# A minibinder for a putative pterin-4-alpha-carbinolamine dehydratase

The target is a putative pterin-4-alpha-carbinolamine dehydratase from Pseudomonadota. Its site combines an exposed strand edge with a neighboring helix, and the binder is a 75-residue miniprotein.

Target sequence: MKALAERQCAPCANDAAPLAPDAASRLLEQLDGWSFVEGGKIIERRYRFPGFAAALAFVDQVGALAEAEGHHPDFSFGWGYVTLSLHTHAIGGLHENDFILAARIDALNASR

Starting binder: QEFRELDDGSVTLIVRYVPSRNPDDPEPQPEFTYRPRSPGAFERWERAVIRYLRRSRSPSARAAGREVERFRRRQ

The two are predicted to dock like this:
Amino acid sequence: MKALAERQCAPCANDAAPLAPDAASRLLEQLDGWSFVEGGKIIERRYRFPGFAAALAFVDQVGALAEAEGHHPDFSFGWGYVTLSLHTHAIGGLHENDFILAARIDALNASR
Amino acid sequence: QEFRELDDGSVTLIVRYVPSRNPDDPEPQPEFTYRPRSPGAFERWERAVIRYLRRSRSPSARAAGREVERFRRRQ
């Protein structure tokens, strides 16, 4: 069984159903610091940093990863923090790719 | 306050001024919200962020803008 960070995102069919709540919960258990929001349609994590420059540097790293993976979080950031929110808009909910990208983002943060 | 920057004819950046979490700078700080729409939009969005930082009433936000701009010029 591969860790989420080692898995590859797969193309998402337009008519795919969002993950069932129990499947999404099992995937969330493999992450640390991420929570369900918006009634379980989004996963979200807040990261803390010493100031604005460090937060923006992290946003840059996440942006580069997101472009490489073809899947982007929504960003919210300011002095000392970054909040990342993930969902798959085409299906109106969570896809396995959201959890794969979350794990890869966490791997970036750990290497700091 | 909220400000919007159009990327490719759509909303891509919102700027809000929030109470400072920096104990050394009481001025309201910018908070940026960004929803990427295309691969190239990230660089244009980052330039806008630097501009808002450089224009902020907050000395620490202005310093951060200078630092980020200096780093980018090394590329």

All structures and binding effects described here come from computer prediction, and none from laboratory measurement.

At the outset, the binder's second strand pairs with the target's strand through backbone hydrogen bonds, from binder F32 to target F77 and from binder Y34 to target F75. The binder's two helices lean against the target helix that carries F52, L56 and D60, while a binder loop reaches the target's W79 and Y81. Each mutant is built on the best design so far, the incumbent, and compared with it. Replacements always refer to the binder.

## 1. E46→M

E46, in the binder's first helix, lies close to the like charge of the target's D60. With E46→M, binding to the target rises, per the model. Methionine packs against target L56 and D60, although binder R35 loses its salt bridge to target D74. The gain probably comes from exchanging charge repulsion for a flexible, nonpolar contact. This mutant becomes the incumbent.

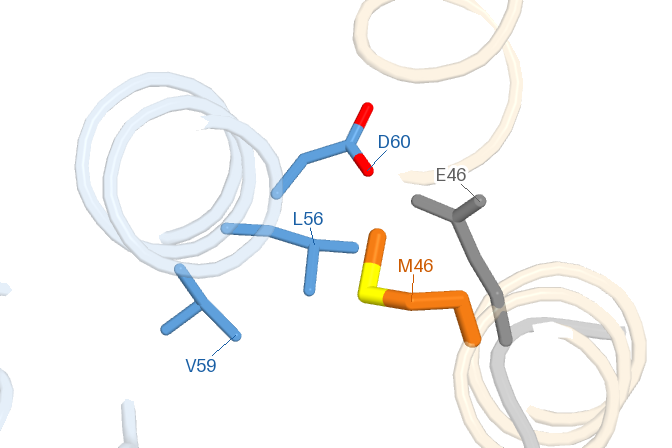
E46→M beside target L56, V59 and D60, with the old side chain gray, the new one orange and target residues blue. Each close-up shows one of several predicted models, with close polar atoms joined by dashes; some don't hold up in repeat predictions, and the text doesn't count them.

## 2. R72→Y

R72, in the second helix, rests on the target's D60 and forms a salt bridge with it. The binder with R72→Y should bind less avidly than the incumbent. Tyrosine still touches D60 but cannot complement its charge, which likely explains the loss. Arginine stays.

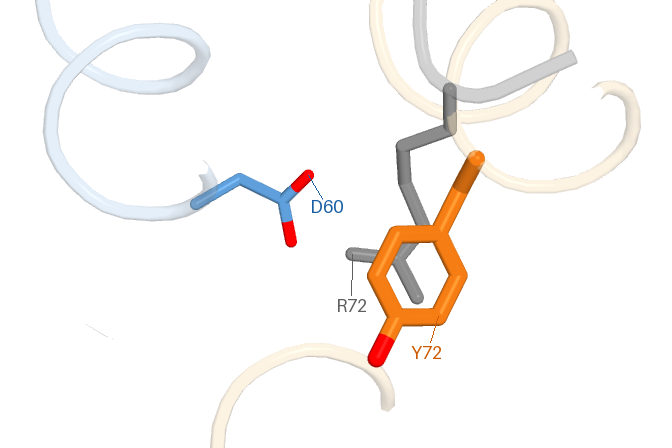
R72→Y beside target D60.

## 3. N22→S/E31→K

The loop residue N22 touches target W79, while E31, on the second strand, packs against and hydrogen-bonds to target Y81. Predicted affinity for the N22→S/E31→K mutant goes down sharply. Serine keeps the W79 contact, but lysine only grazes the target, and binder R21 leaves Y81. Charge reversal near a surface bearing the target's R46 and R48 is a plausible cause, though the replacements are not separated. Neither is kept.

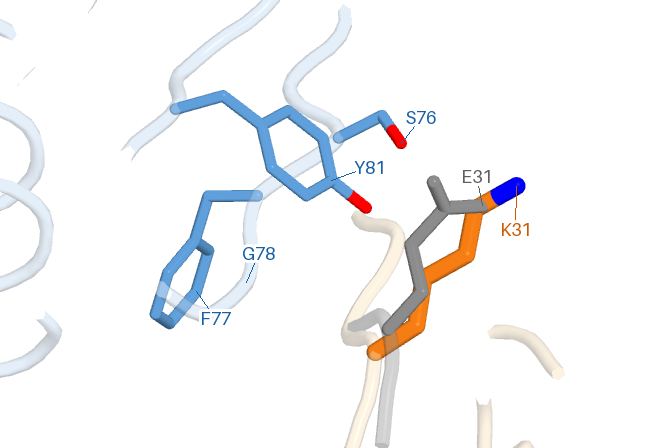
E31→K with target S76, F77, G78 and Y81.

## 4. Y34→H/R72→S

Y34 pairs its backbone with target F75 and packs against it, and R72 bridges to target D60. Once Y34→H/R72→S is introduced, the modeled interaction weakens. Histidine preserves both kinds of contact with F75, whereas serine makes no lasting contact. The lost salt bridge is the more visible suspect, but the smaller ring at 34 may contribute. The incumbent stands.

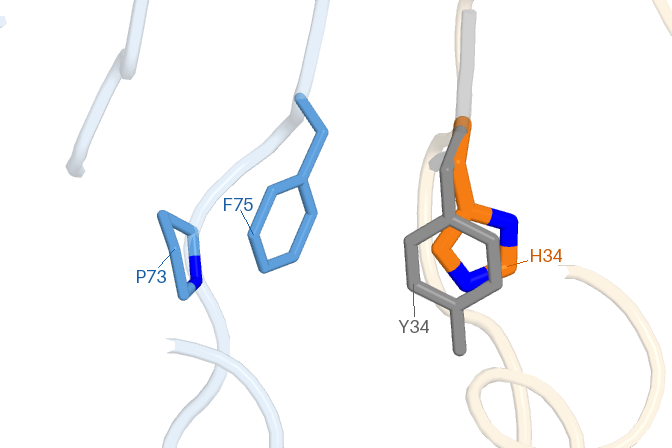
Y34→H with target P73 and F75.

## 5. P36→G/M46→A

P36, in the loop after the second strand, lies against target H72, P73 and D74, and M46 covers target L56 and D60. Modeling suggests that, upon P36→G/M46→A, the binder loses much of its affinity. Neither small residue keeps a steady hold on the target. The pair removes packing in two places, and glycine may also loosen the loop, so the blame cannot be divided. Both are discarded.

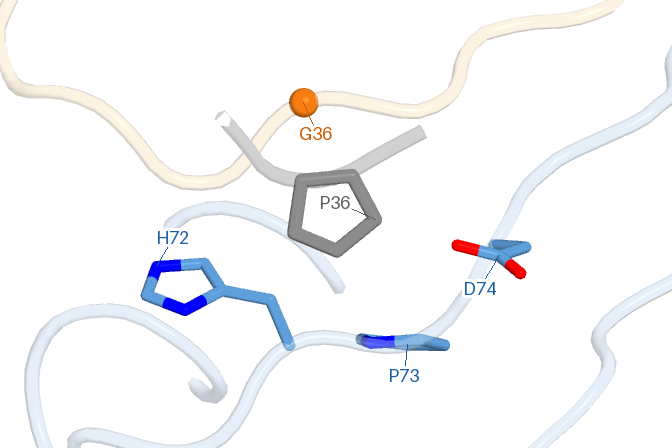
P36→G with target H72, P73 and D74.

## 6. Q29→R/F32→L

On the second strand, Q29 merely brushes target F52, while F32 packs on target F77 and pairs with its backbone. With Q29→R/F32→L, binding drops, per the model. Leucine retains the pairing and touches both F52 and F77. Arginine settles on target W79, which binder R21 and N22 both leave. Displacement of that loop or loss of the aromatic ring could account for the decline. The mutant is set aside.

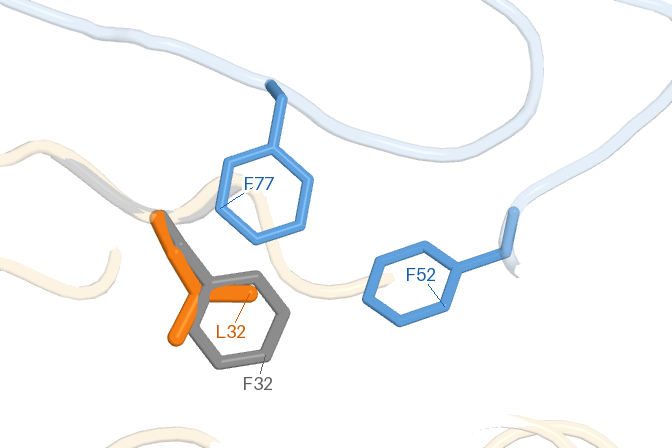
F32→L with target F52 and F77.

## 7. P30→L/E31→F

P30 packs against target F52, and its neighbor E31 hydrogen-bonds to target Y81. The binder with P30→L/E31→F should bind far less avidly than the incumbent. No reliable pose emerges, so there are no new contacts to interpret. Two bulkier residues may disturb the approach to the paired strands, but that is conjecture. Neither is retained.

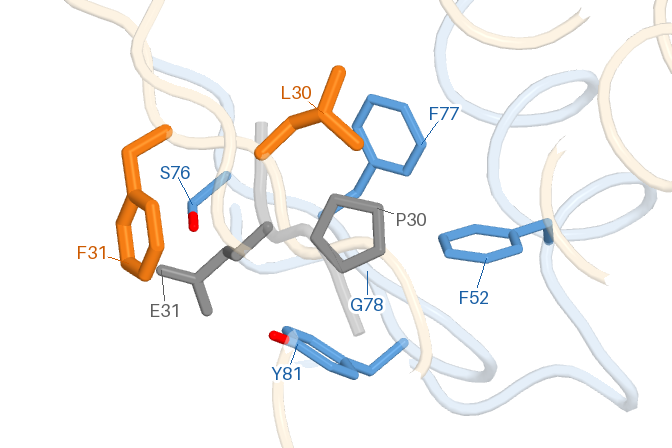
P30→L/E31→F laid onto the earlier design's pose, with target F52, S76, F77, G78 and Y81.

## 8. N22→Q/E31→K

N22 rests on target W79, and E31 engages target Y81. Predicted affinity for the N22→Q/E31→K mutant falls steeply. Glutamine has no stable contact, lisine-like reach at 31 yields only glancing ones, and binder R21 and P23 also leave W79. Two mutants with different residues at 22 now share K31 and a large loss, which casts suspicion on the lysine without isolating it. The incumbent is unchanged.

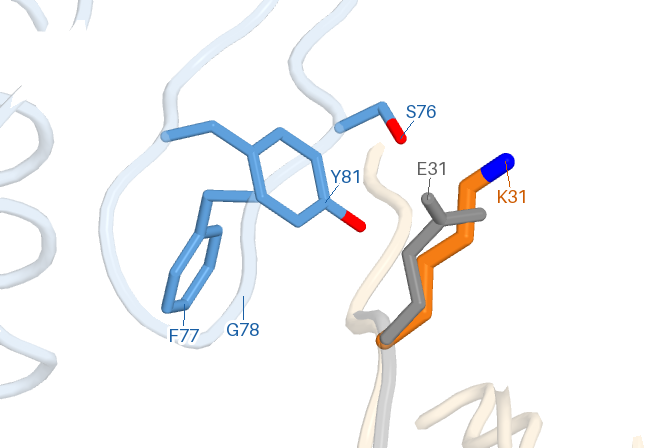
E31→K with target S76, F77, G78 and Y81.

## 9. P36→F

P36 sits against the target's H72, P73 and D74. Once P36→F is introduced, the predicted interaction persists essentially unaltered. Phenylalanine finds no steady partner, but binder R37 gains a salt bridge to target D74, perhaps in compensation. The proline's contacts thus appear dispensable, which suggests that mutant 5 suffers from glycine's flexibility or the loss of M46. With no gain, proline stays.

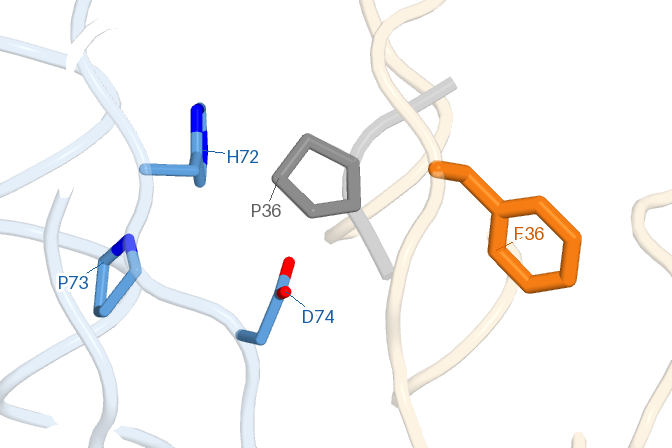
P36→F with target H72, P73 and D74.

## 10. E31→T

E31 offers target Y81 both packing and a hydrogen bond. Modeling suggests that, upon E31→T, the binder retains about the same affinity. Threonine still packs on Y81 but forms no hydrogen bond to it. Neither that bond nor the negative charge seems essential, and a small polar residue well suited to strands can serve. The incumbent keeps E31.

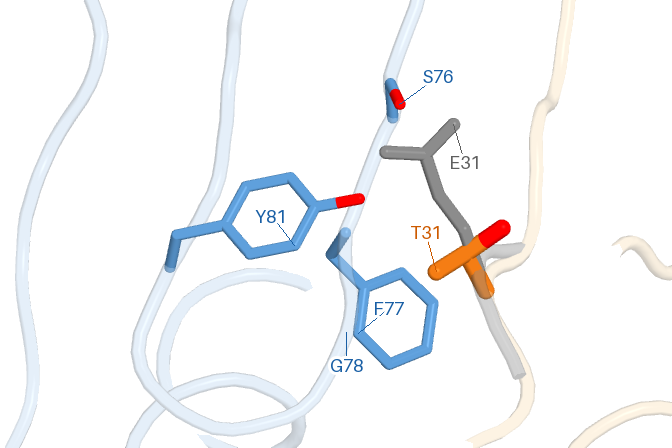
E31→T with target S76, F77, G78 and Y81.

## 11. P30→R/R72→V

P30 touches target F52, and R72 pairs with the charge of target D60. With P30→R/R72→V, binding drops steeply, per the model. The new arginine only skims target F77 and G78, valine scarcely reaches D60, and binder R21 lets go of target W79 and Y81. Simultaneous losses at separate parts of the interface probably add up. Neither replacement is carried forward.

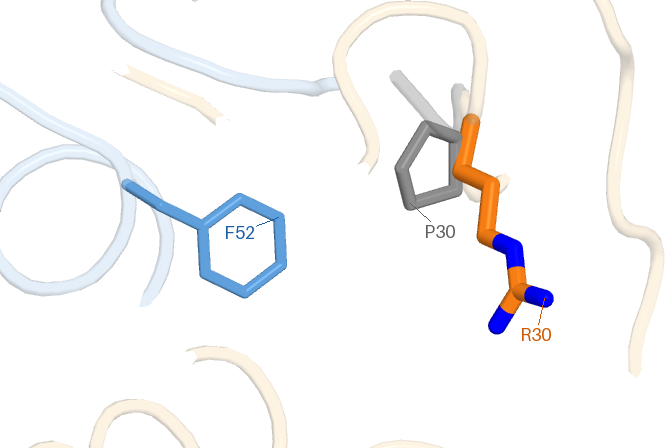
P30→R with target F52.

## 12. M46→K/E67→H

M46 packs on target L56 and D60, while the binder's E67, in the second helix, touches target A53. The binder with M46→K/E67→H should bind less avidly than the incumbent. Lysine forms a salt bridge with D60, but binder R72 loses its own, and the packing of 46 on L56 disappears. Histidine hardly reaches A53. The new ion pair may simply substitute for the old one at the cost of nonpolar contact. Both replacements are dropped.

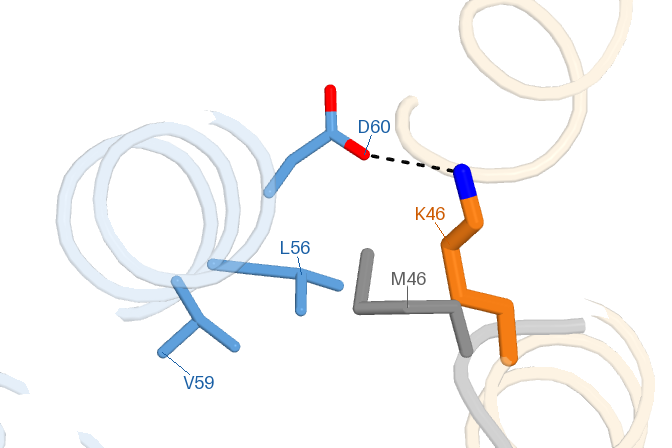
M46→K with target L56, V59 and D60.

## 13. W45→F/I50→Y

In the first helix, W45 packs against target V59 and F77, and I50 lies at the fringe of target L56. Predicted affinity for the W45→F/I50→Y mutant goes up. Phenylalanine keeps the F77 contact, and tyrosine now packs on L56. Binder E67 gains hydrogen bonds to the backbone of target F52 and A53, while binder R72 loses its salt bridge, which is evidently not indispensable.

A smaller ring at 45 and a longer reach at 50 may let the helices reseat, placing the E67 carboxylate at the start of the target helix, where exposed amides welcome negative charge. Neither replacement can be credited alone, and both enter the new incumbent.

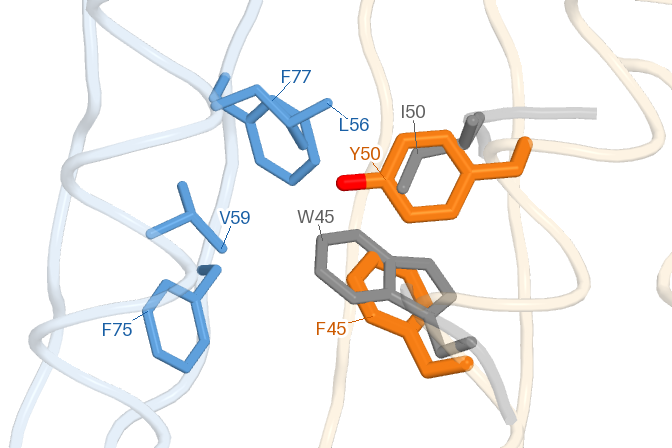
W45→F/I50→Y with target L56, V59, F75 and F77.

## 14. N22→D/F71→Y

N22 touches target W79, and F71, in the second helix, lies across target A53, A54 and A57. Once N22→D/F71→Y is introduced, the modeled interaction weakens greatly. Aspartate adds a hydrogen bond to W79, but tyrosine loses the alanine patch, and binder M46 and Y50 both leave target L56. The added hydroxyl may suit that nonpolar patch poorly and shift the helices, though the aspartate could share the blame. The incumbent stands.

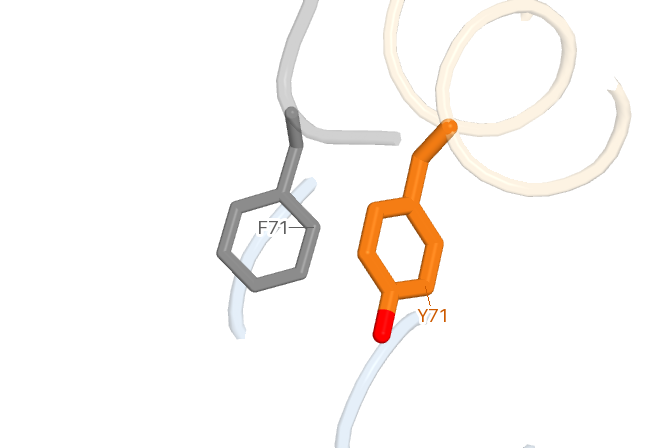
F71→Y with the old binder laid onto the new pose, where no target residue is close enough to be drawn.

## 15. F45→N

F45 packs against the ring of target F77. Modeling suggests that, upon F45→N, the binder loses affinity. Asparagine makes no lasting contact with the target. A short polar side chain probably leaves this hydrophobic spot unfilled, so phenylalanine stays.

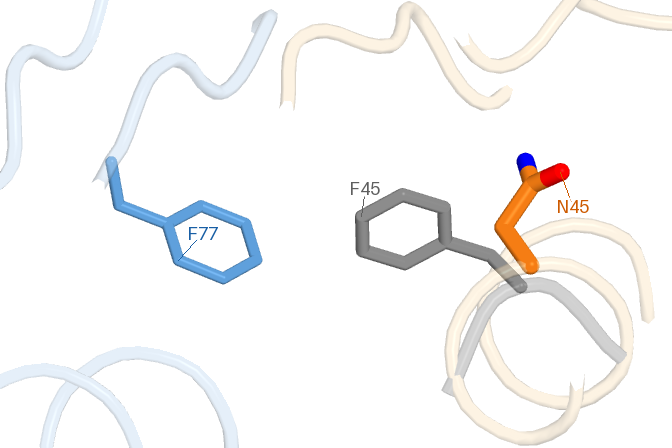
F45→N with target F77.

## 16. E31→Y/E67→I

E31 engages target Y81, and the binder's E67 packs against target F52 and A53 while hydrogen-bonding to their backbone. With E31→Y/E67→I, binding drops, per the model. Tyrosine lies on target S76 and F77 instead of Y81, and isoleucine has no steady contact. Its side chain cannot accept hydrogen bonds, a likely cost, although the bulk at 31 may also matter. Neither is kept.

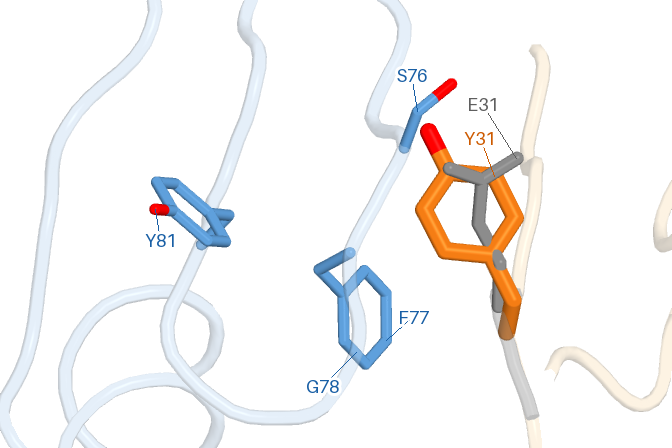
E31→Y with target S76, F77, G78 and Y81.

## 17. F45→L

The ring of F45 rests on target F77. The binder with F45→L should bind less avidly than the incumbent. Leucine fails to hold the contact, and although binder V49 now touches F77, that does not appear to compensate. Taken with the asparagine result, this suggests that position 45 needs the reach and flat face of an aromatic ring, beyond hydrophobicity alone. F45 remains.

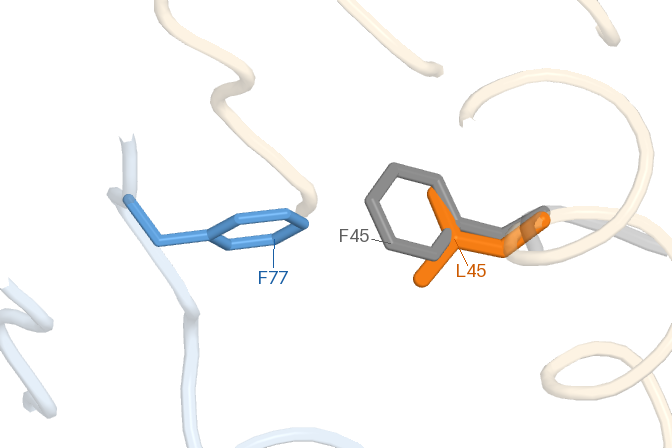
F45→L with target F77.

## 18. P30→Y/F32→V

In this incumbent, P30 only grazes target F52 and the stretch from F77 to W79. F32 packs on both F52 and F77 and pairs with the F77 backbone. Predicted affinity for the P30→Y/F32→V mutant goes down sharply. Valine keeps its contacts with F77 but no longer reaches F52, and tyrosine gains no firm contact. Lost packing may matter, as may proline's shaping of the backbone, since every mutant lacking P30 fares much worse. Both replacements are discarded.

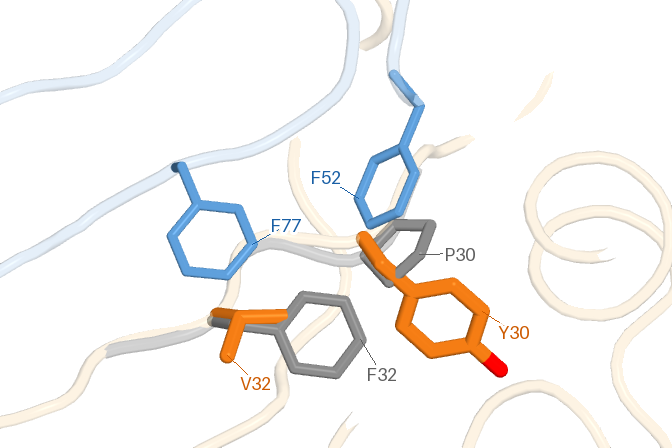
P30→Y/F32→V with target F52 and F77.

## 19. F42→Y

F42, in the first helix, nestles among target V59, D60, G63 and F75. Once F42→Y is introduced, the predicted interaction weakens greatly. Tyrosine hydrogen-bonds to the V59 backbone and packs on G63 and the target's E67, giving up the packing on V59, D60 and F75. The binder's own E67 also loses its bond to the target F52 backbone. The pocket apparently cannot take a hydroxyl without displacing the ring, and the new hydrogen bond seems poor compensation. F42 stays.

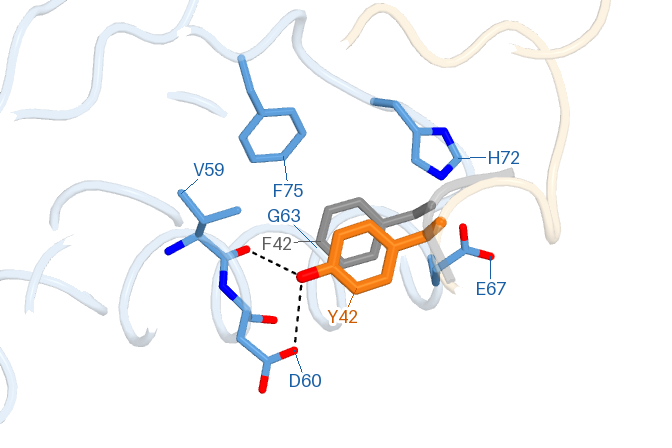
F42→Y with target V59, D60, G63, E67, H72 and F75.

## The resulting design

The overall best is mutant 13, which carries W45→F/E46→M/I50→Y relative to the start. It is predicted to bind far better than the starting design, and its interface is modeled with confidence.

Final binder: QEFRELDDGSVTLIVRYVPSRNPDDPEPQPEFTYRPRSPGAFERFMRAVYRYLRRSRSPSARAAGREVERFRRRQ

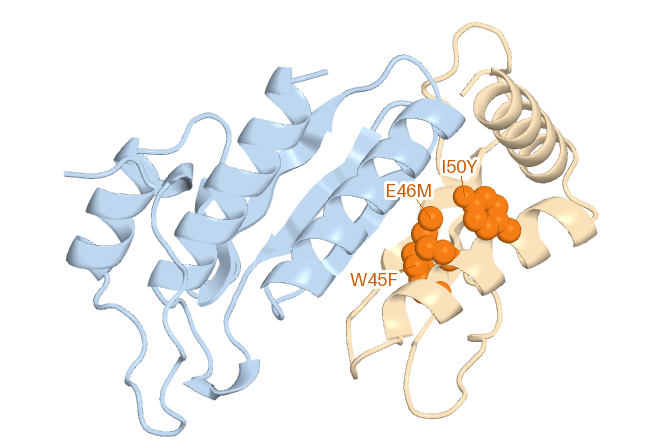
The whole final complex, with the target pale blue, the binder pale orange and the side chains that differ from the start as orange spheres.

## What the target wants

The predictions favor a binder that pairs a strand with the target's F75 and F77, here through F32 and Y34, and covers the adjacent helix with closely fitted, mostly nonpolar side chains. The clearest preferences, from single replacements, are phenylalanine over tyrosine at 42, an aromatic ring at 45 against target F77, and methionine over glutamate at 46 beside target L56 and D60.

Paired replacements give weaker support to Y50 on target L56, F71 on the target's alanine patch, a glutamate at 67 to meet the start of the target helix, and proline at 30. Position 31 accepts glutamate or threonine, and 36 accepts proline or phenylalanine. Arginine at 72 is favored while it reaches target D60, although the best design does without that salt bridge.

The predictions disfavor a negative charge facing D60, a hydroxyl on the ring at 42 and perhaps at 71, and shortened side chains in the packed center. Lysine or a large ring at 31 is also suspect. On this surface, a new hydrogen bond or salt bridge is not expected to repay the loss of well-fitted packing.